# A minibinder for a curlin associated repeat-containing protein

The binder covers the C-terminal stretch of a curlin associated repeat-containing protein from Halomonadaceae. This surface consists of two β-strands joined by a short turn, with backbone edges available for hydrogen bonding and a mixture of hydrophobic and polar side chains. All structures and binding effects described here are computed predictions, not measurements.

Target sequence: MSPKTQMIASTLLFIMASVVAQADTHLAYIEQVGDNHNARMIQEGNGLKASLYQEGDSSRAQFQQLGDHHTILGLDDGPALQSGYANWMLIDQTGERNQAFVSQQGLENAMSLTQHGNDNLTAVGQFGNFNTVDIQQYGNSNTANLQQTGHANQTNIIQMGESRLQLSQEGGLHIPEIVQHASNVIVQQWSAY

Starting binder, 63 residues: SKFSLDLEDQDEGPLKIILDDTEEGRKSVEKIIKKIKKKHDVDYEIESEDGNLYVKMSYKKKK

The site runs from target L173 to Y193, so every three-digit position below belongs to the target and every lower one to the binder. On the binder's first strand, S4 and D6 pair with the backbone of target V179 and E177, while F3 and L5 rest against I178, V185 and V187. On its second strand, K16 and I18 pair with target Q188 and I186. The connecting loop reaches both ends of the site.

Each mutant is built on the current lead and compared with it, beginning with the starting binder.

## S4→V and E12→Y

In predicted binding, S4→V with E12→Y makes the binder far inferior to the current lead. S4 pairs with the backbone of target V179, and E12, in the loop, lies against Y193 and hydrogen-bonds to it. The mutant cannot be placed reliably on the target, so there are no new contacts to read and neither mutation can be singled out. Both are dropped.

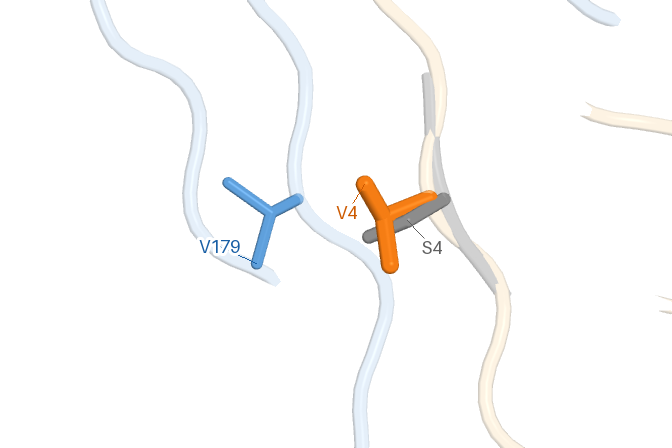
S4→V beside target V179, with the old side chain in gray, the new one in orange and the target in blue. Only one of the repeated predictions is pictured each time, with dashes for its possible hydrogen bonds; only those that persist from model to model count as bonds in the text.

## L5→F and L7→V

For the L5→F, L7→V mutant, modelled binding deteriorates. F5 keeps the leucine's contacts with target I178 and V187 and also reaches I175, while loop position 7 remains peripheral. However, binder D6 loses its backbone hydrogen bond to E177. The larger ring may pry the paired strands apart, although the valine could also contribute. The current lead stays.

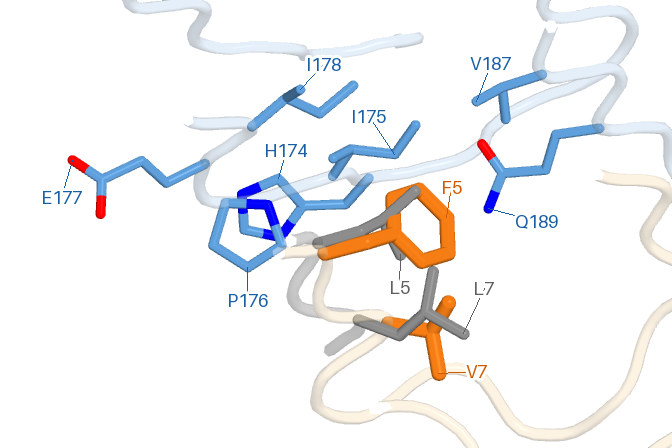
L5→F and L7→V among target H174 to I178, V187 and Q189.

## D20→G

With D20→G in place, the binder is predicted to underperform the current lead. D20, on the second strand, only grazes target N184, yet the mutant has no dependable bound arrangement. So faint a contact hardly explains the loss. Glycine's flexibility may instead destabilize the binder's own strand. D20 is retained.

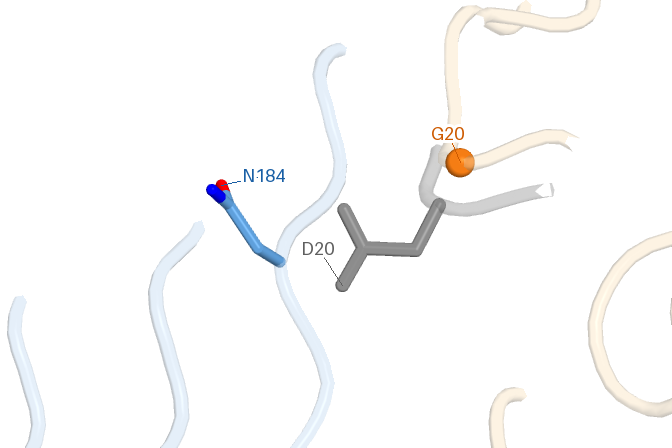
D20→G near target N184.

## D6→Y and I17→V

The D6→Y, I17→V mutant gives a predicted loss of affinity. Y6 preserves the backbone pairing with target E177, removes a negative charge beside that glutamate and leans against P176. Position 17 skims V185 and I186 with either side chain. In the binder's loop, D11 replaces Q10 in bonding to the backbone of target H174. These contacts offer no clear reason for the decline, and neither mutation is kept.

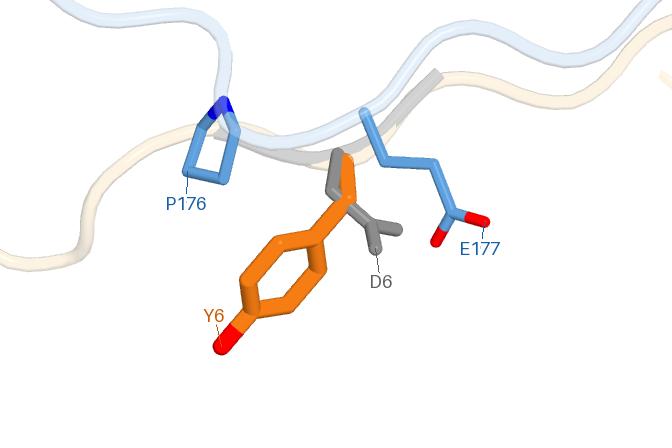
D6→Y beside target P176 and E177.

## K16→L

Computed binding for K16→L is far tighter. Both residues pair with the backbone of target Q188 and lie against Q188 and W190. Leucine probably suits this second-strand position because it covers the tryptophan with a compact hydrophobic group and brings no charge that needs water. Elsewhere, binder D6 meets target P176, and D11 settles against L173 and takes over Q10's bond to the H174 backbone. This mutant becomes the current lead.

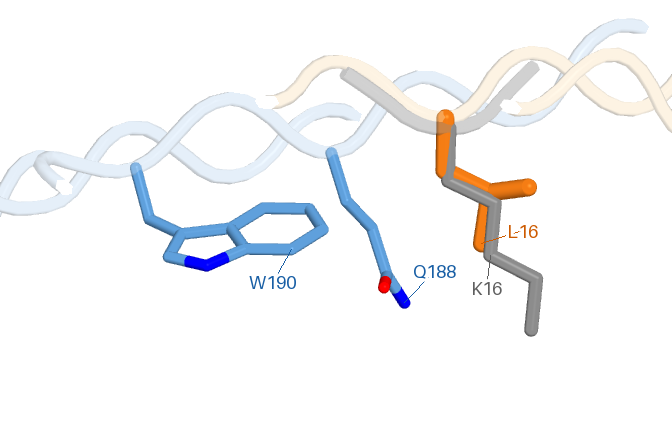
K16→L with target Q188 and W190.

## L15→R

As modelled, L15→R makes the binder far inferior to the current lead. L15 rests against target Q189, whereas the arginine contacts W190 and hydrogen-bonds to the backbones of Q188 and W190. Its neighbours are disturbed: binder P14 leaves W190 and A192 for V187, and L16 loses W190. The second strand seems to shift to accommodate a long, charged side chain, at a cost the new bonds do not repay. L15 stays.

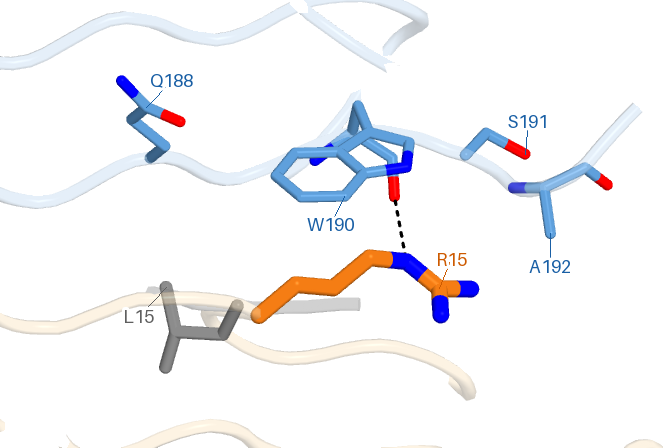
L15→R with target Q188 and W190 to A192, the old binder superimposed on the new pose.

## K2→Y and D6→S

For the K2→Y, D6→S mutant, predicted binding improves. Y2, just ahead of the first strand, keeps the backbone hydrogen bonds to target H181 and S183, though not the lysine's packing against H181. S6 gives up contact with P176 but stays paired with E177, adds a hydrogen bond to its backbone and removes the neighbouring like charge. That chemistry looks favorable, but this mutant alone cannot apportion the credit. Both mutations enter the current lead.

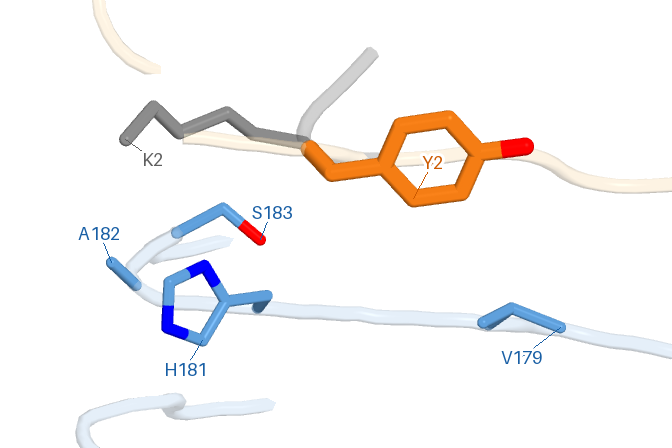
K2→Y with target V179, H181, A182 and S183.

## L15→P

With L15→P in place, the binder is expected to fall far short of the current lead. The leucine's contact with target Q189 dwindles to a glancing approach along V187 to Q189, and binder D11 lets go of L173 and H174. Proline lacks a backbone NH and fits poorly within most strands, which may compound the lost packing. New contacts from binder L5 and E8 do not compensate, and the mutation is dropped.

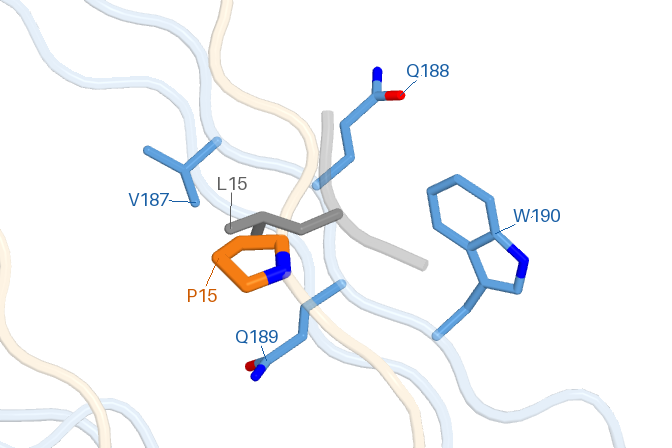
L15→P alongside target V187 to W190.

## L7→I

The L7→I mutant comes out level with the current lead in predicted affinity. Either side chain merely brushes target H174, P176 and Q189, and the leucine also skims I175. Moving a branch point seems to matter little at so loosely engaged a position. The current lead keeps L7.

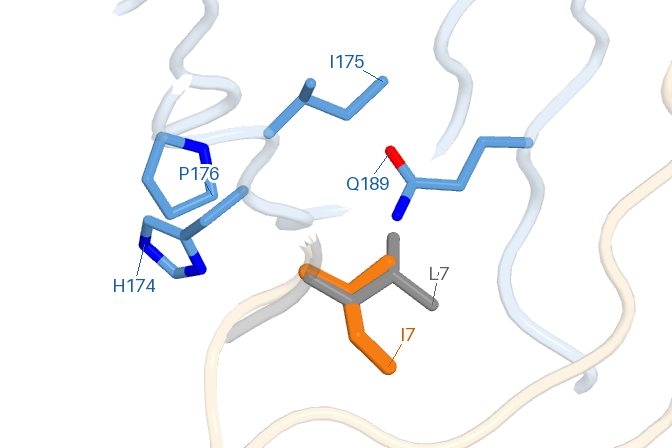
L7→I near target H174, I175, P176 and Q189.

## L15→S

Computed binding for L15→S is far weaker. Serine makes only marginal contact with target Q188 to W190, and the binder's loop loosens, with E8 leaving H174 and D11 leaving L173. Since arginine, proline and serine all fare badly, the likeliest common cause is loss of the leucine's nonpolar bulk against Q189, which may help seat the strand. L15 is retained.

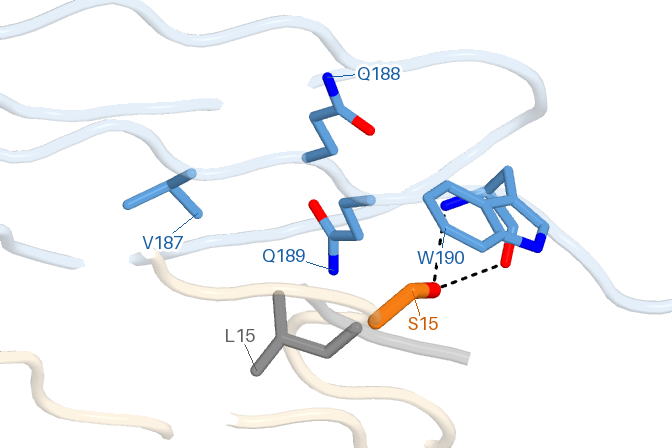
L15→S alongside target V187 to W190.

## S6→D

In predicted binding, S6→D leaves the binder on par with the current lead. The restored aspartate loses serine's extra hydrogen bond and again sits near the like charge of target E177, but it regains P176. These effects may offset one another. Because Y2 is still present, the result suggests that K2→Y supplies much of the earlier joint gain. S6 stays.

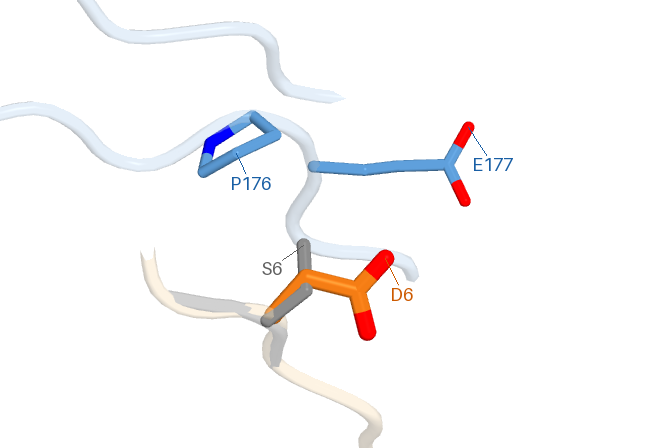
S6→D beside target P176 and E177.

## P14→H

For the P14→H mutant, modelled binding improves. Proline lies against target W190 and A192 but has no amide hydrogen to donate. Histidine gives up A192, stays against W190 and forms a backbone-to-backbone hydrogen bond with it. The gain plausibly comes from extending the pairing along the second strand. H14 joins the current lead.

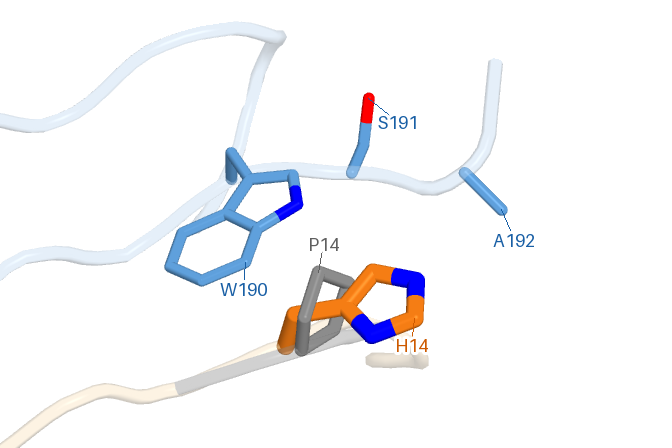
P14→H with target W190, S191 and A192.

## D11→E

With D11→E in place, the binder is predicted to bind less well than the current lead. D11 nestles against target L173 and H174, hydrogen-bonding to both the backbone and side chain of the histidine. Glutamate holds no lasting contact, and binder Q10 steps in at L173 and the H174 backbone. As the charge is unchanged, the extra methylene probably spoils the fit. D11 is kept.

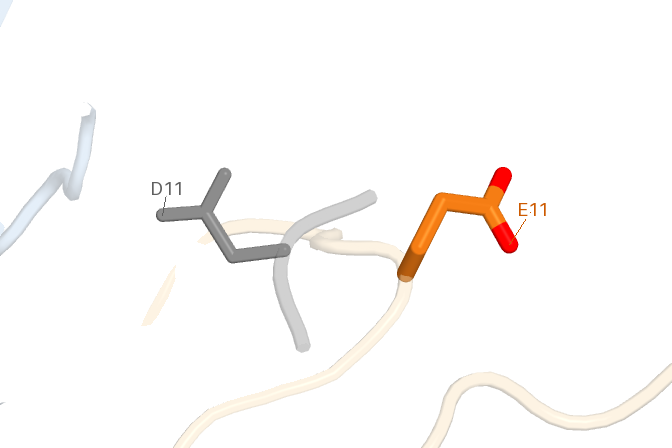
D11→E with the old binder superimposed on the new pose and no target residue near enough to draw.

## E8→D

The E8→D mutant shows about the same predicted affinity as the current lead. The shorter acid still reaches target H174, which probably explains the tolerance. At the binder's N-terminus, S1 and Y2 reshuffle their contacts around target V179 to S183 with no evident net effect. The mutation is not carried forward.

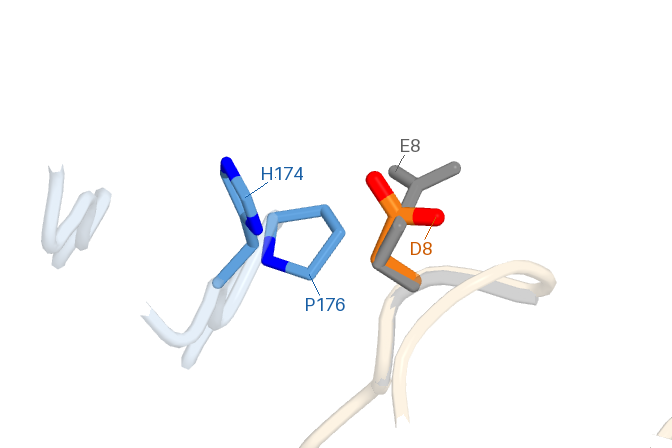
E8→D near target H174 and P176.

## H14→W and I18→V

Computed binding for H14→W with I18→V is essentially unaltered. W14 keeps the backbone bond and packing with target W190 and adds A192. V18, like the isoleucine, pairs with I186 and rests against it. Preserved strand pairing may matter more here than side-chain size, although opposing effects could be cancelling. The current lead is unchanged.

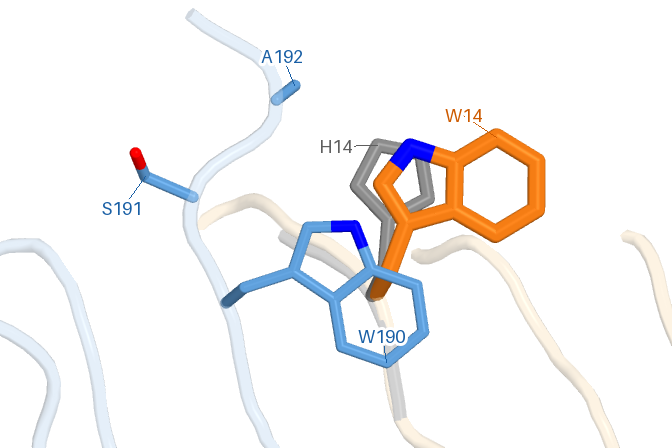
H14→W with target W190, S191 and A192.

## S6→D alongside H14

With H14 now present, S6→D makes the binder inferior to the current lead in predicted binding. Aspartate again forfeits serine's extra bond and puts a negative charge near target E177. This time it does not regain P176, and binder D11 loses its hold on L173 and H174. Those differences may explain why a previously neutral mutation now carries a cost. S6 is retained.

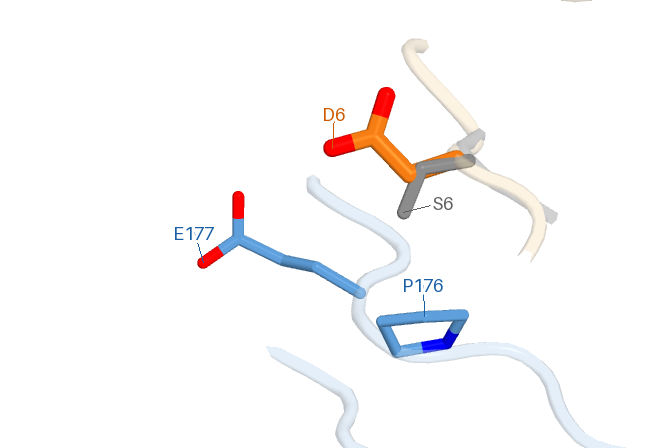
S6→D with target P176 and E177.

## E8→K

For the E8→K mutant, predicted binding holds about steady. Lysine lies against target H174 just as glutamate does. Together with the aspartate result, this suggests that the contact depends little on charge or exact length. The current lead keeps E8.

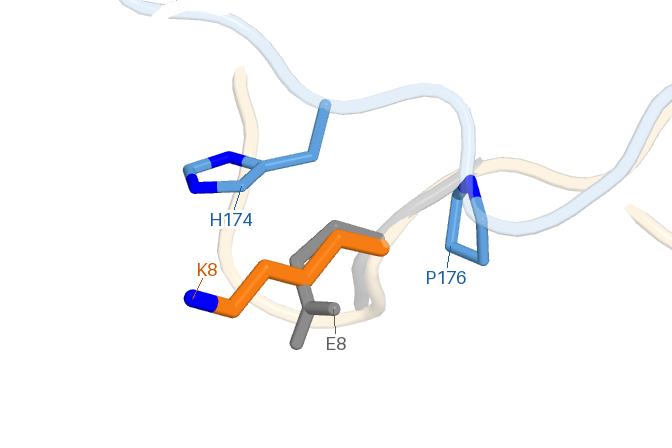
E8→K near target H174 and P176.

## H14→V and L16→R

With H14→V and L16→R in place, the binder is expected to underperform the current lead. V14 stays paired with target W190 and also touches A192. R16 retains the leucine's contacts and adds a hydrogen bond to Q188. In the loop, however, binder D11 releases L173 and H174, and Q10 takes up the H174 backbone. A cost for positive charge at position 16 would agree with the K16→L result, but the valine may share responsibility. Neither mutation is kept.

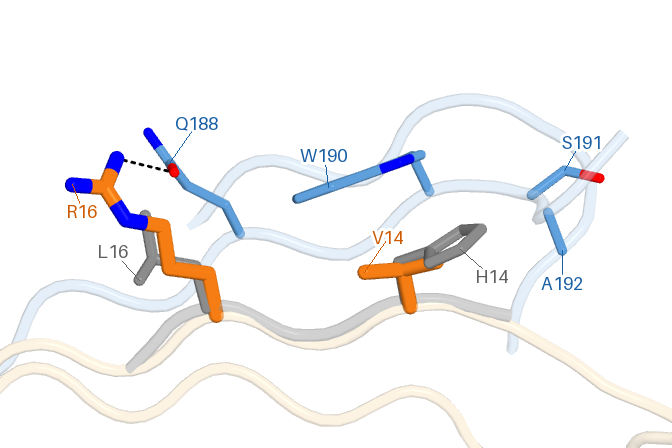
L16→R and H14→V with target Q188 and W190 to A192.

## The resulting design: K2→Y, D6→S, P14→H and K16→L

The best design overall is the lead established by P14→H. Its predicted binding is far better than the starting binder's, and its interface is modelled with confidence.

Final binder: SYFSLSLEDQDEGHLLIILDDTEEGRKSVEKIIKKIKKKHDVDYEIESEDGNLYVKMSYKKKK

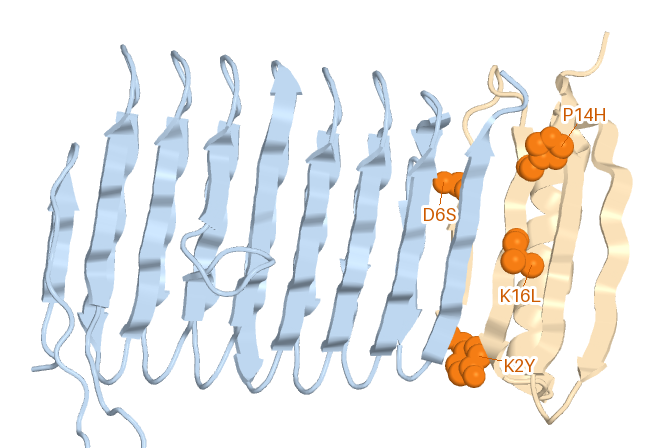
The whole final complex, with the target in pale blue, the binder in pale orange and side chains that differ from the start as orange spheres.

## What this target wants from a binder

The predictions favor backbone pairing along both target strands: binder positions 2, 4 and 6 with H181, V179 and E177, and positions 14, 16 and 18 with W190, Q188 and I186.

The strongest side-chain preferences lie on the binder's second strand. They favor leucine at 15 against target Q189, leucine over a positively charged residue at 16 beside W190, and a residue with a free backbone NH, such as histidine, at 14. Along the first strand, F3 and L5 cover the target's hydrophobic I178, V185 and V187. Tyrosine appears useful at 2, and a small, neutral serine at 6 is the safer neighbour for E177. In the loop, the short aspartate at 11 suits target L173 and H174, while positions 7 and 8 tolerate the single mutations tried.

The predictions argue against arginine, proline or serine at 15, glutamate at 11 and glycine at 20. They also disfavor S4→V with E12→Y, L5→F with L7→V, D6→Y with I17→V, and H14→V with L16→R, though only as pairs. Overall, they favor side chains that leave both strands and the loop seated, since an extra local contact often fails to make up for those lost elsewhere.